# Design review: a minibinder against a CRM domain

The surface covered by the binder consisted of an exposed β-strand edge, the loop following it and one face of a neighbouring helix. It belonged to a CRM domain-containing protein from Methanomicrobiaceae. All structures, and the effect of every edit, were computed rather than measured.

Target sequence: MSRRELNKELNELKATVWIGKNGIGESTVEEIKRQIKDSGTIKIKWLRSTDVNPEDIADKTGSTLVQTRGRTMVLQKRKK

Starting minibinder, 69 residues: MEIKLFDPELGADATIRFDEETNDLYVRFNGDPPRFLSVELDAKDRERFERAKDDEEALIRFIESLMEE

Co-folded model of the target and the binder:
């Protein structure tokens, strides 16, 4: 699969987590971990007024940051 | 506070939790895929929440409006 084809698939992925100003509290981190365990890859959207650090979220959830685009990020399950 | 709703547009029941000390709203839609909203309400949105929380349809509309921002 080419990088262009992968990016198109990620752009078409629908968000399942919306993060506002309270951001990444424990409840949100645990929900993200659960969704990644179940789905492997998820898209997160943050609200307009929110400062978000995508790499910090990836670190706290133990996942790989695959894409950032606009107010969205894609996280993927790490392989061991 | 825990409120259970059904949202036919999202195809799921929802669990809503609100923390009055922090003004944090958490909404989980138990569909497939599950969806989750986590937001701190400002004063305007807190007032909107208070007006809507006793009317299930109004509460659903309020939550959906937050997700569209």
């Amino acid at each position: 699969m080419s990088r262009r084809e992968l990016n198109k698939e990620l752009n078409e992925l629908k968000a399942t987590v919306w993060i506002g100003k309270n951001g990444i509290g424990e409840s949100t981190v645990e929900e993200i971990k659960r969704q990644i365990k179940d789905s492997g890859t998820i898209k997160i959207k943050w609200l307009r007024s929110t400062d978000v650090n995508p790499e910090d979220i990836a670190d706290k959830t133990g996942s790989t940051l695959v894409q950032t685009r606009g107010r969205t990020m894609v996280l993927q399950k790490r392989k061991k | 506070m825990e409120i259970k709703l059904f949202d036919p547009e999202l195809g799921a029941d929802a669990t809503i939790r609100f923390d009055e000390e922090t003004n944090d709203l958490y909404v989980r839609f138990n569909g497939d895929p599950p969806r989750f909203l986590s937001v701190e309400l400002d004063a305007k949105d807190r007032e909107r929440f208070e007006r809507a929380k006793d009317d299930e349809e109004a509460l659903i509309r309020f939550i959906e409006s937050l997700m569209e921002e």

In the starting model, the binder's fourth strand paired with the target's edge, with backbone hydrogen bonds from binder F36 and S38 to target T16, W18 and G20. Binder R35, L37 and M67 gathered around target W18, while the third strand reached target N22, S27 and E31.

## Design 1: L25→I/S38→A

L25→I/S38→A was predicted to impair binding. Binder L25, on the third strand, had no lasting target contact, whereas S38 had hydrogen-bonded to target N22 and T28. Alanine lacks the hydroxyl for those bonds, but the new complex could not be modelled reliably, and this design did not separate the two edits.

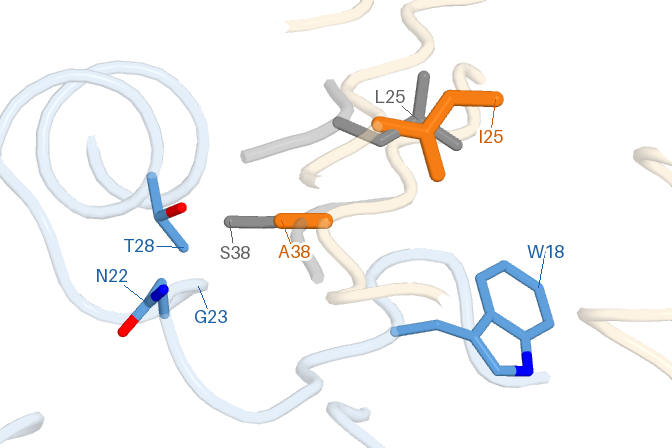
L25→I/S38→A near target W18, N22, G23 and T28, with old side chains gray, new ones orange and target residues blue. The close-ups each come from a single predicted structure, whose polar contacts are dashed; only those that persist from model to model count as bonds in the text.

## Design 2: R28→S

R28→S left predicted affinity about the same and was not kept. On the binder's third strand, R28 had formed a salt bridge with target E31 while lying near the positive target R34. Serine reached neither, so losing an attraction and a repulsion together may have balanced out.

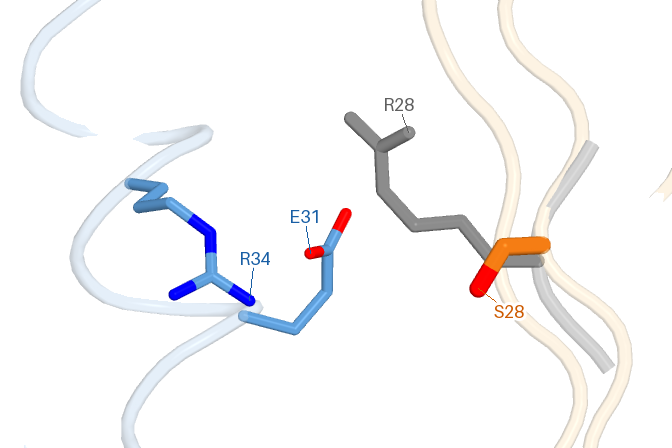
R28→S with target E31 and R34.

## Design 3: S38→A

S38→A alone was expected to hurt greatly. Binder S38 had joined the strand pairing through its backbone and bonded to target N22 and T28 through its side chain. With alanine, the binder had no dependable placement, which suggested that the hydroxyl helped position it in the starting sequence.

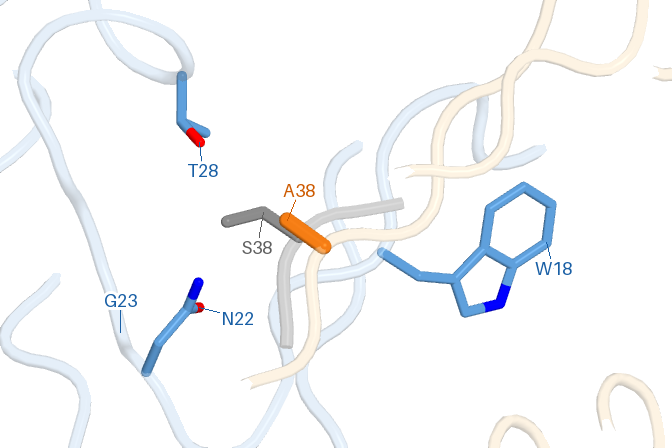
S38→A with target W18, N22, G23 and T28.

## Design 4: F36→K

With F36→K, predicted affinity was far lower. Binder F36 had rested against target V17, T28 and E31, spanning strand and helix, and the lysine design yielded no trustworthy complex. A flexible, charged side chain probably could not replace the ring's broad nonpolar surface, even with a glutamate nearby.

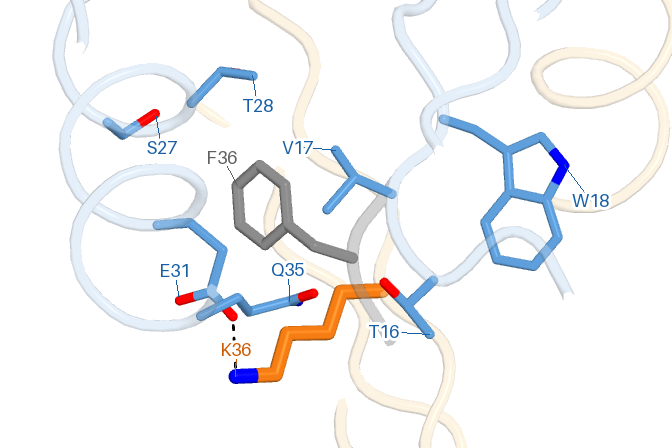
F36→K with target T16, V17, W18, T28 and E31 among the residues drawn.

## Design 5: L25→F

L25→F was far inferior by the score to the starting design, still the best design so far. Although binder L25 had made no persistent target contact, the binder's placement became uncertain. Contacts did not explain this; the larger ring may have disturbed the binder's own packing.

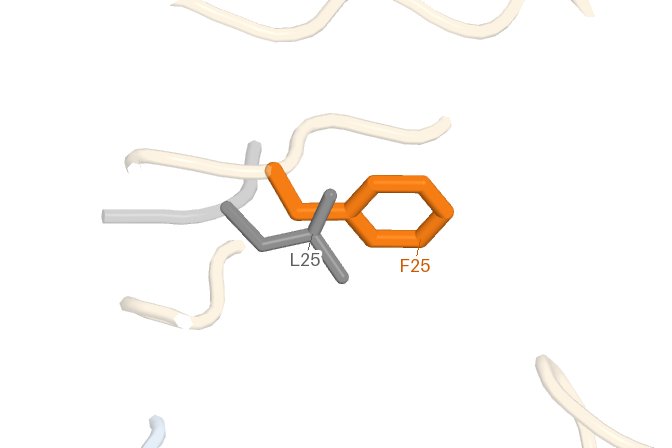
L25→F, with no target residue close enough to draw.

## Design 6: E40→Q

E40→Q was predicted to improve binding and gave the best design so far. On the binder's fourth strand, glutamate and glutamine both lay against target N22. A neutral amide may have suited this polar loop better than a charge, though the contact itself showed no difference.

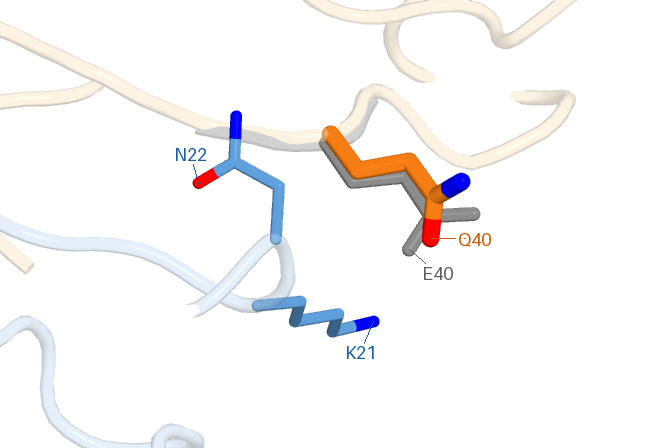
E40→Q with target K21 and N22.

## Design 7: L25→M

L25→M, added to the Q40 design, lowered predicted affinity and was dropped. Binder L25 had only grazed target N22, and methionine made no lasting contact. Elsewhere, binder S38 gained contact with target T28 and binder P34 lost contact with target Q35, hinting that position 25 influenced how the sheet sat.

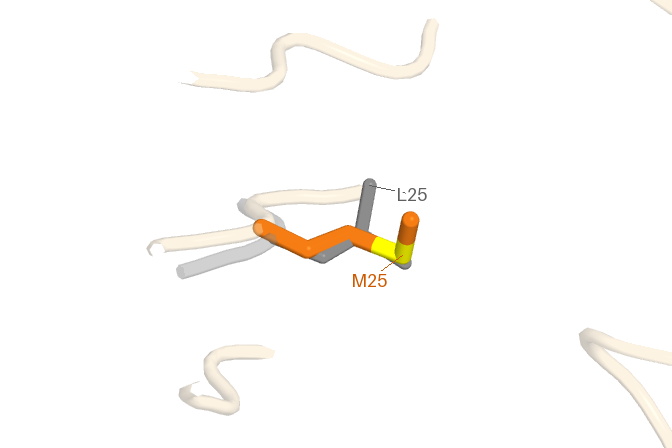
L25→M, with no target residue in drawing range.

## Design 8: R28→Q/L37→I

R28→Q/L37→I was expected to hurt severely. Binder R28 had paired with target E31 and binder L37 had leaned on target W18, but no reliable complex emerged afterwards. The earlier tolerance of serine at 28 cast suspicion on the β-branched isoleucine, although neither edit was tested alone.

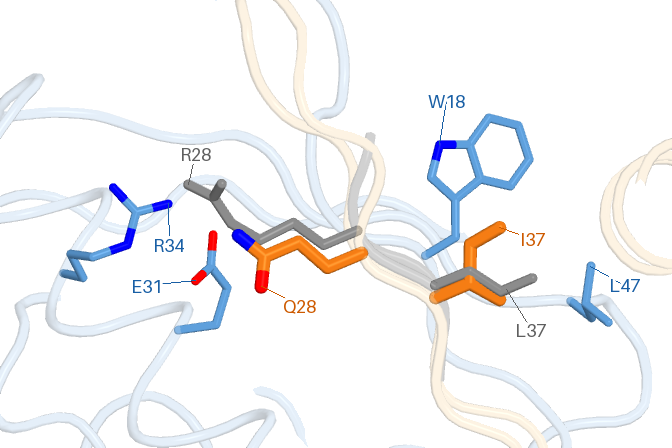
R28→Q/L37→I with target W18, E31, R34 and L47.

## Design 9: V39→T

Predicted affinity was higher with V39→T, which was carried forward. On the fourth strand, binder V39 had touched target G20 and L47. Threonine kept the G20 contact and the backbone bond to target N22, and added a hydrogen bond to the backbone of target K21. A hydroxyl on a valine-sized side chain plausibly supplied the gain, despite binder Y26 losing contact with target S27.

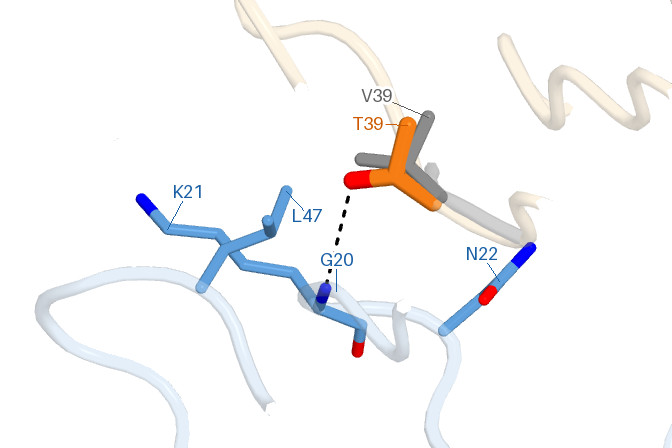
V39→T with target G20, K21, N22 and L47.

## Design 10: D24→Y

D24→Y was inferior by the score to the best design so far. On the third strand, binder D24 had hydrogen-bonded to target N22; tyrosine bonded to that residue's backbone and also covered G23. Binder S38 and Q40 gained bonds to the target loop, but S38 and T39 lost theirs to N22, and binder P34 left target Q35. Accommodating the ring apparently cost more than it returned.

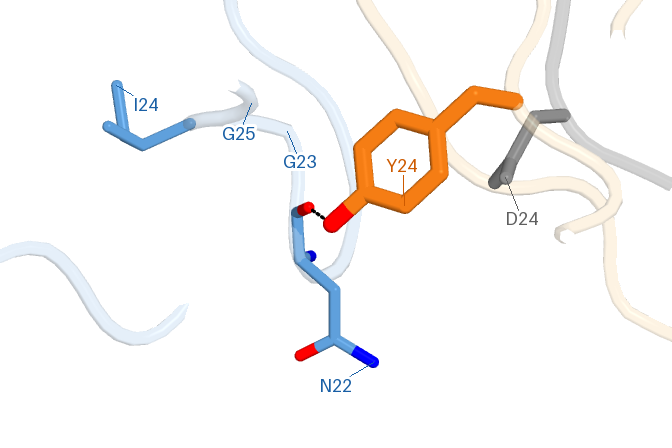
D24→Y with target N22, G23, I24 and G25.

## Design 11: E69→Q

E69→Q was expected to help and was retained. The binder's last residue hydrogen-bonded through its backbone to target R71 both before and after. The edit removed a negative charge, but the contacts did not account for the gain.

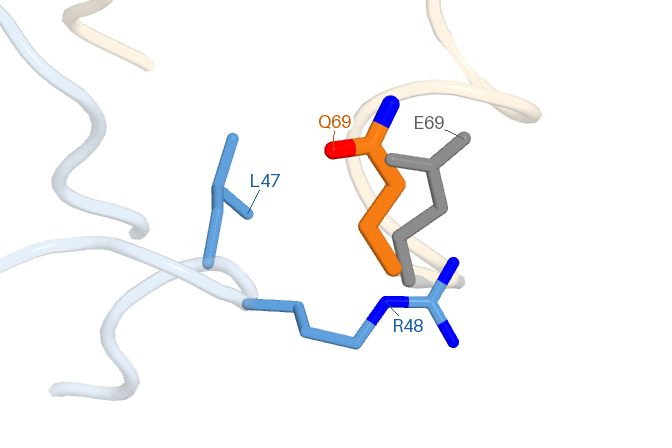
E69→Q with target L47 and R48.

## Design 12: L37→M/M67→F

L37→M/M67→F was predicted to impair binding. Both new side chains still touched target W18, but position 67, on the binder's second helix, lost its backbone bond to it. Binder D24 and S38 lost bonds to target N22, and P34 its contact with target Q35, while S38 and Q40 gained other bonds to the loop. Repacking around the tryptophan may have shifted the binder, with neither edit separately accountable.

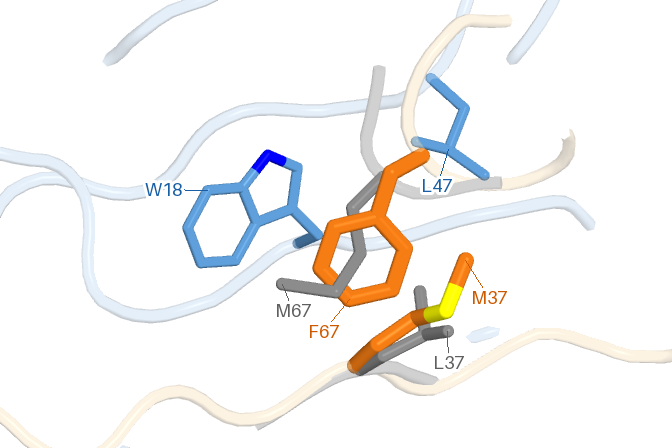
L37→M/M67→F with target W18 and L47.

## Design 13: K44→R

K44→R made no clear difference to predicted binding and was set aside. It preserved a positive charge on the binder's first helix, where neither residue steadily engaged the target.

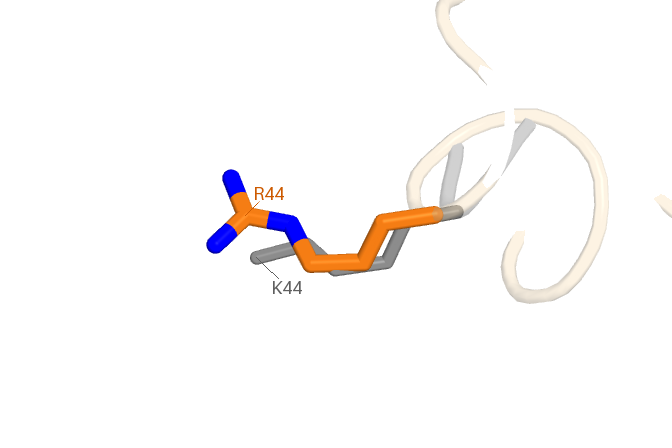
K44→R, with no target residue near enough to show.

## Design 14: D24→M/S38→A

D24→M/S38→A was superior by the score and became the best design so far. Binder M24 lay against target N22, replacing aspartate's hydrogen bond. Binder A38 gave up serine's bonds to target N22 and T28 but kept the strand pairing and touched target G23. Binder Q40 gained a backbone pairing with target K21 and a bond to N22, while T39 lost its bond to N22.

Alanine had been strongly disfavored in the starting sequence. Here M24, the previously retained edits or both may have made the hydroxyl dispensable by holding the loop differently. D24→M was never tested alone.

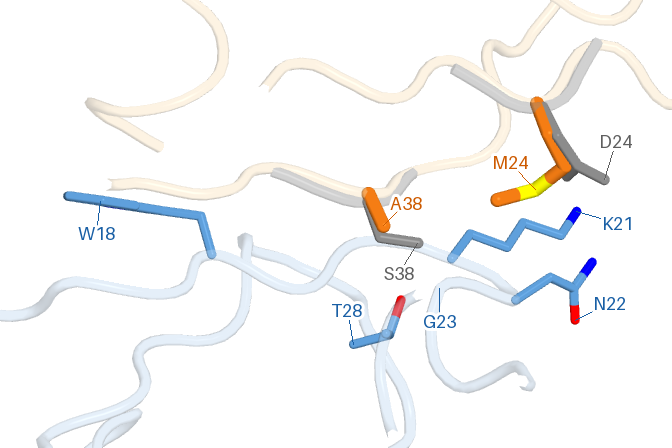
D24→M/S38→A with target W18, K21, N22, G23 and T28.

## Design 15: I16→V

Predicted affinity was essentially unchanged by I16→V, so isoleucine stayed. This position on the binder's second strand had no regular target contact in either form and seemed to tolerate a smaller side chain.

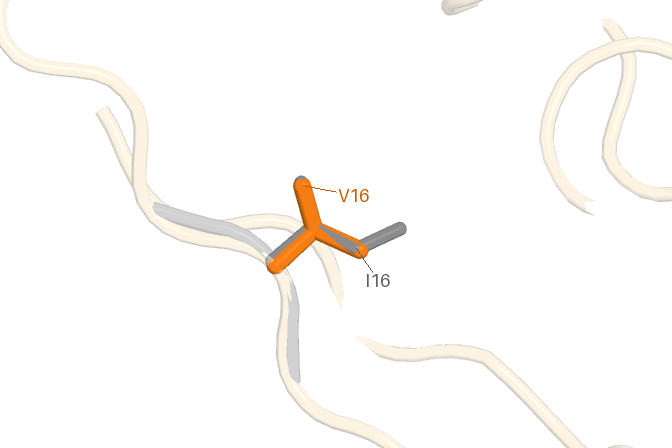
I16→V, with no target residue close enough to appear.

## Design 16: E68→A

E68→A was expected neither to help nor to hurt and was not adopted. Although next to M67 on the binder's second helix, neither glutamate nor alanine held a contact with the target.

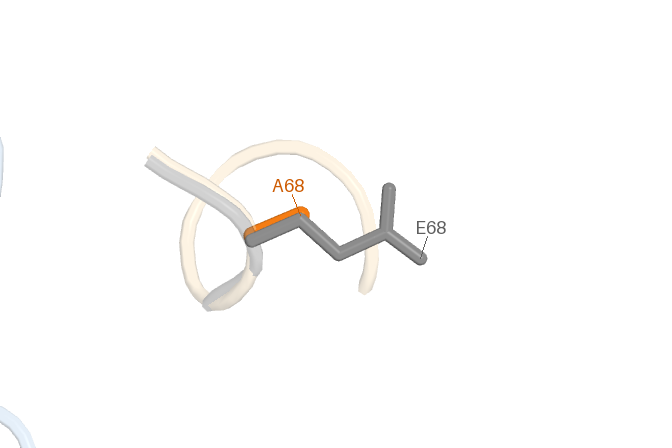
E68→A, with no target residue within drawing distance.

## Design 17: K4→L/T15→D

K4→L/T15→D was level by the score with the best design so far, which stood. These positions on the binder's first and second strands stayed out of the interface, which probably explained why the charge changes mattered little.

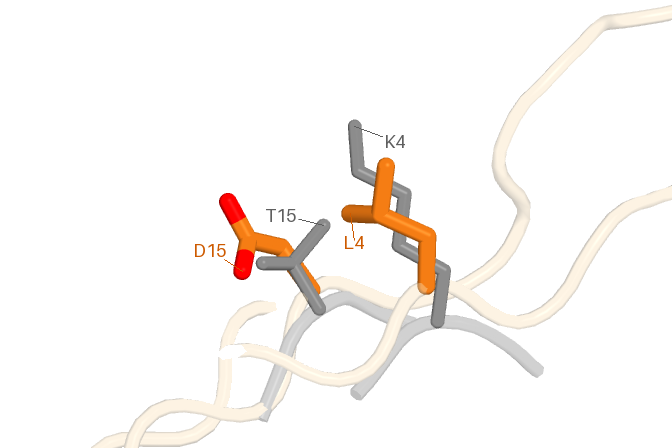
K4→L/T15→D, with no target residue near enough to draw.

## Design 18: E2→I

E2→I was neutral for predicted binding and was left out. Exchanging a charge for a hydrophobic side chain on the binder's first strand neither made nor removed a stable target contact.

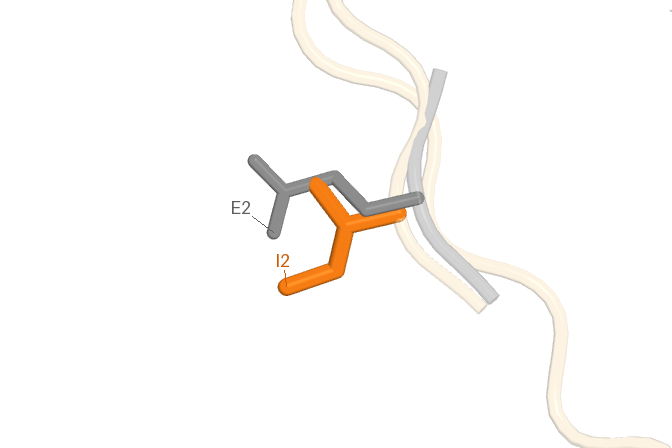
E2→I, with no target residue close enough to show.

## The resulting binder

Design 14 was the best overall, carrying D24→M/S38→A/V39→T/E40→Q/E69→Q. It was far superior by the score to the start, and its interface was predicted with confidence.

Final sequence: MEIKLFDPELGADATIRFDEETNMLYVRFNGDPPRFLATQLDAKDRERFERAKDDEEALIRFIESLMEQ

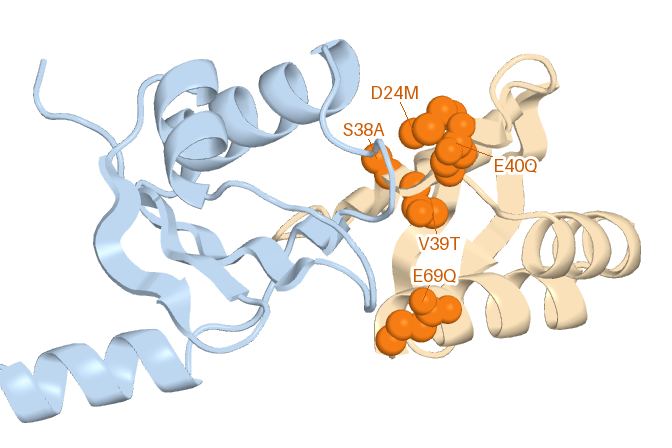
The final complex, with the target pale blue, the binder pale orange and side chains that differ from the start as orange spheres.

## What this target wanted from a binder

The predictions favored a strand paired with the target's edge, with the backbones of binder positions 36, 38 and 40 bonded to target T16, W18, G20 and K21. They favored an aromatic F36 against the target helix, and the aliphatic L37 and M67 around target W18. Along the target loop, they preferred uncharged side chains: a small hydroxyl at 39, an amide at 40 and, with those in place, methionine at 24 together with alanine at 38. Glutamine was also preferred at 69, while the R28 salt bridge appeared dispensable.

The predictions argued against lysine at 36, tyrosine at 24, phenylalanine or methionine at 25, and both paired edits that altered the packing around target W18. They also argued against removing the hydroxyl at 38 without accompanying edits to support the hold on the loop.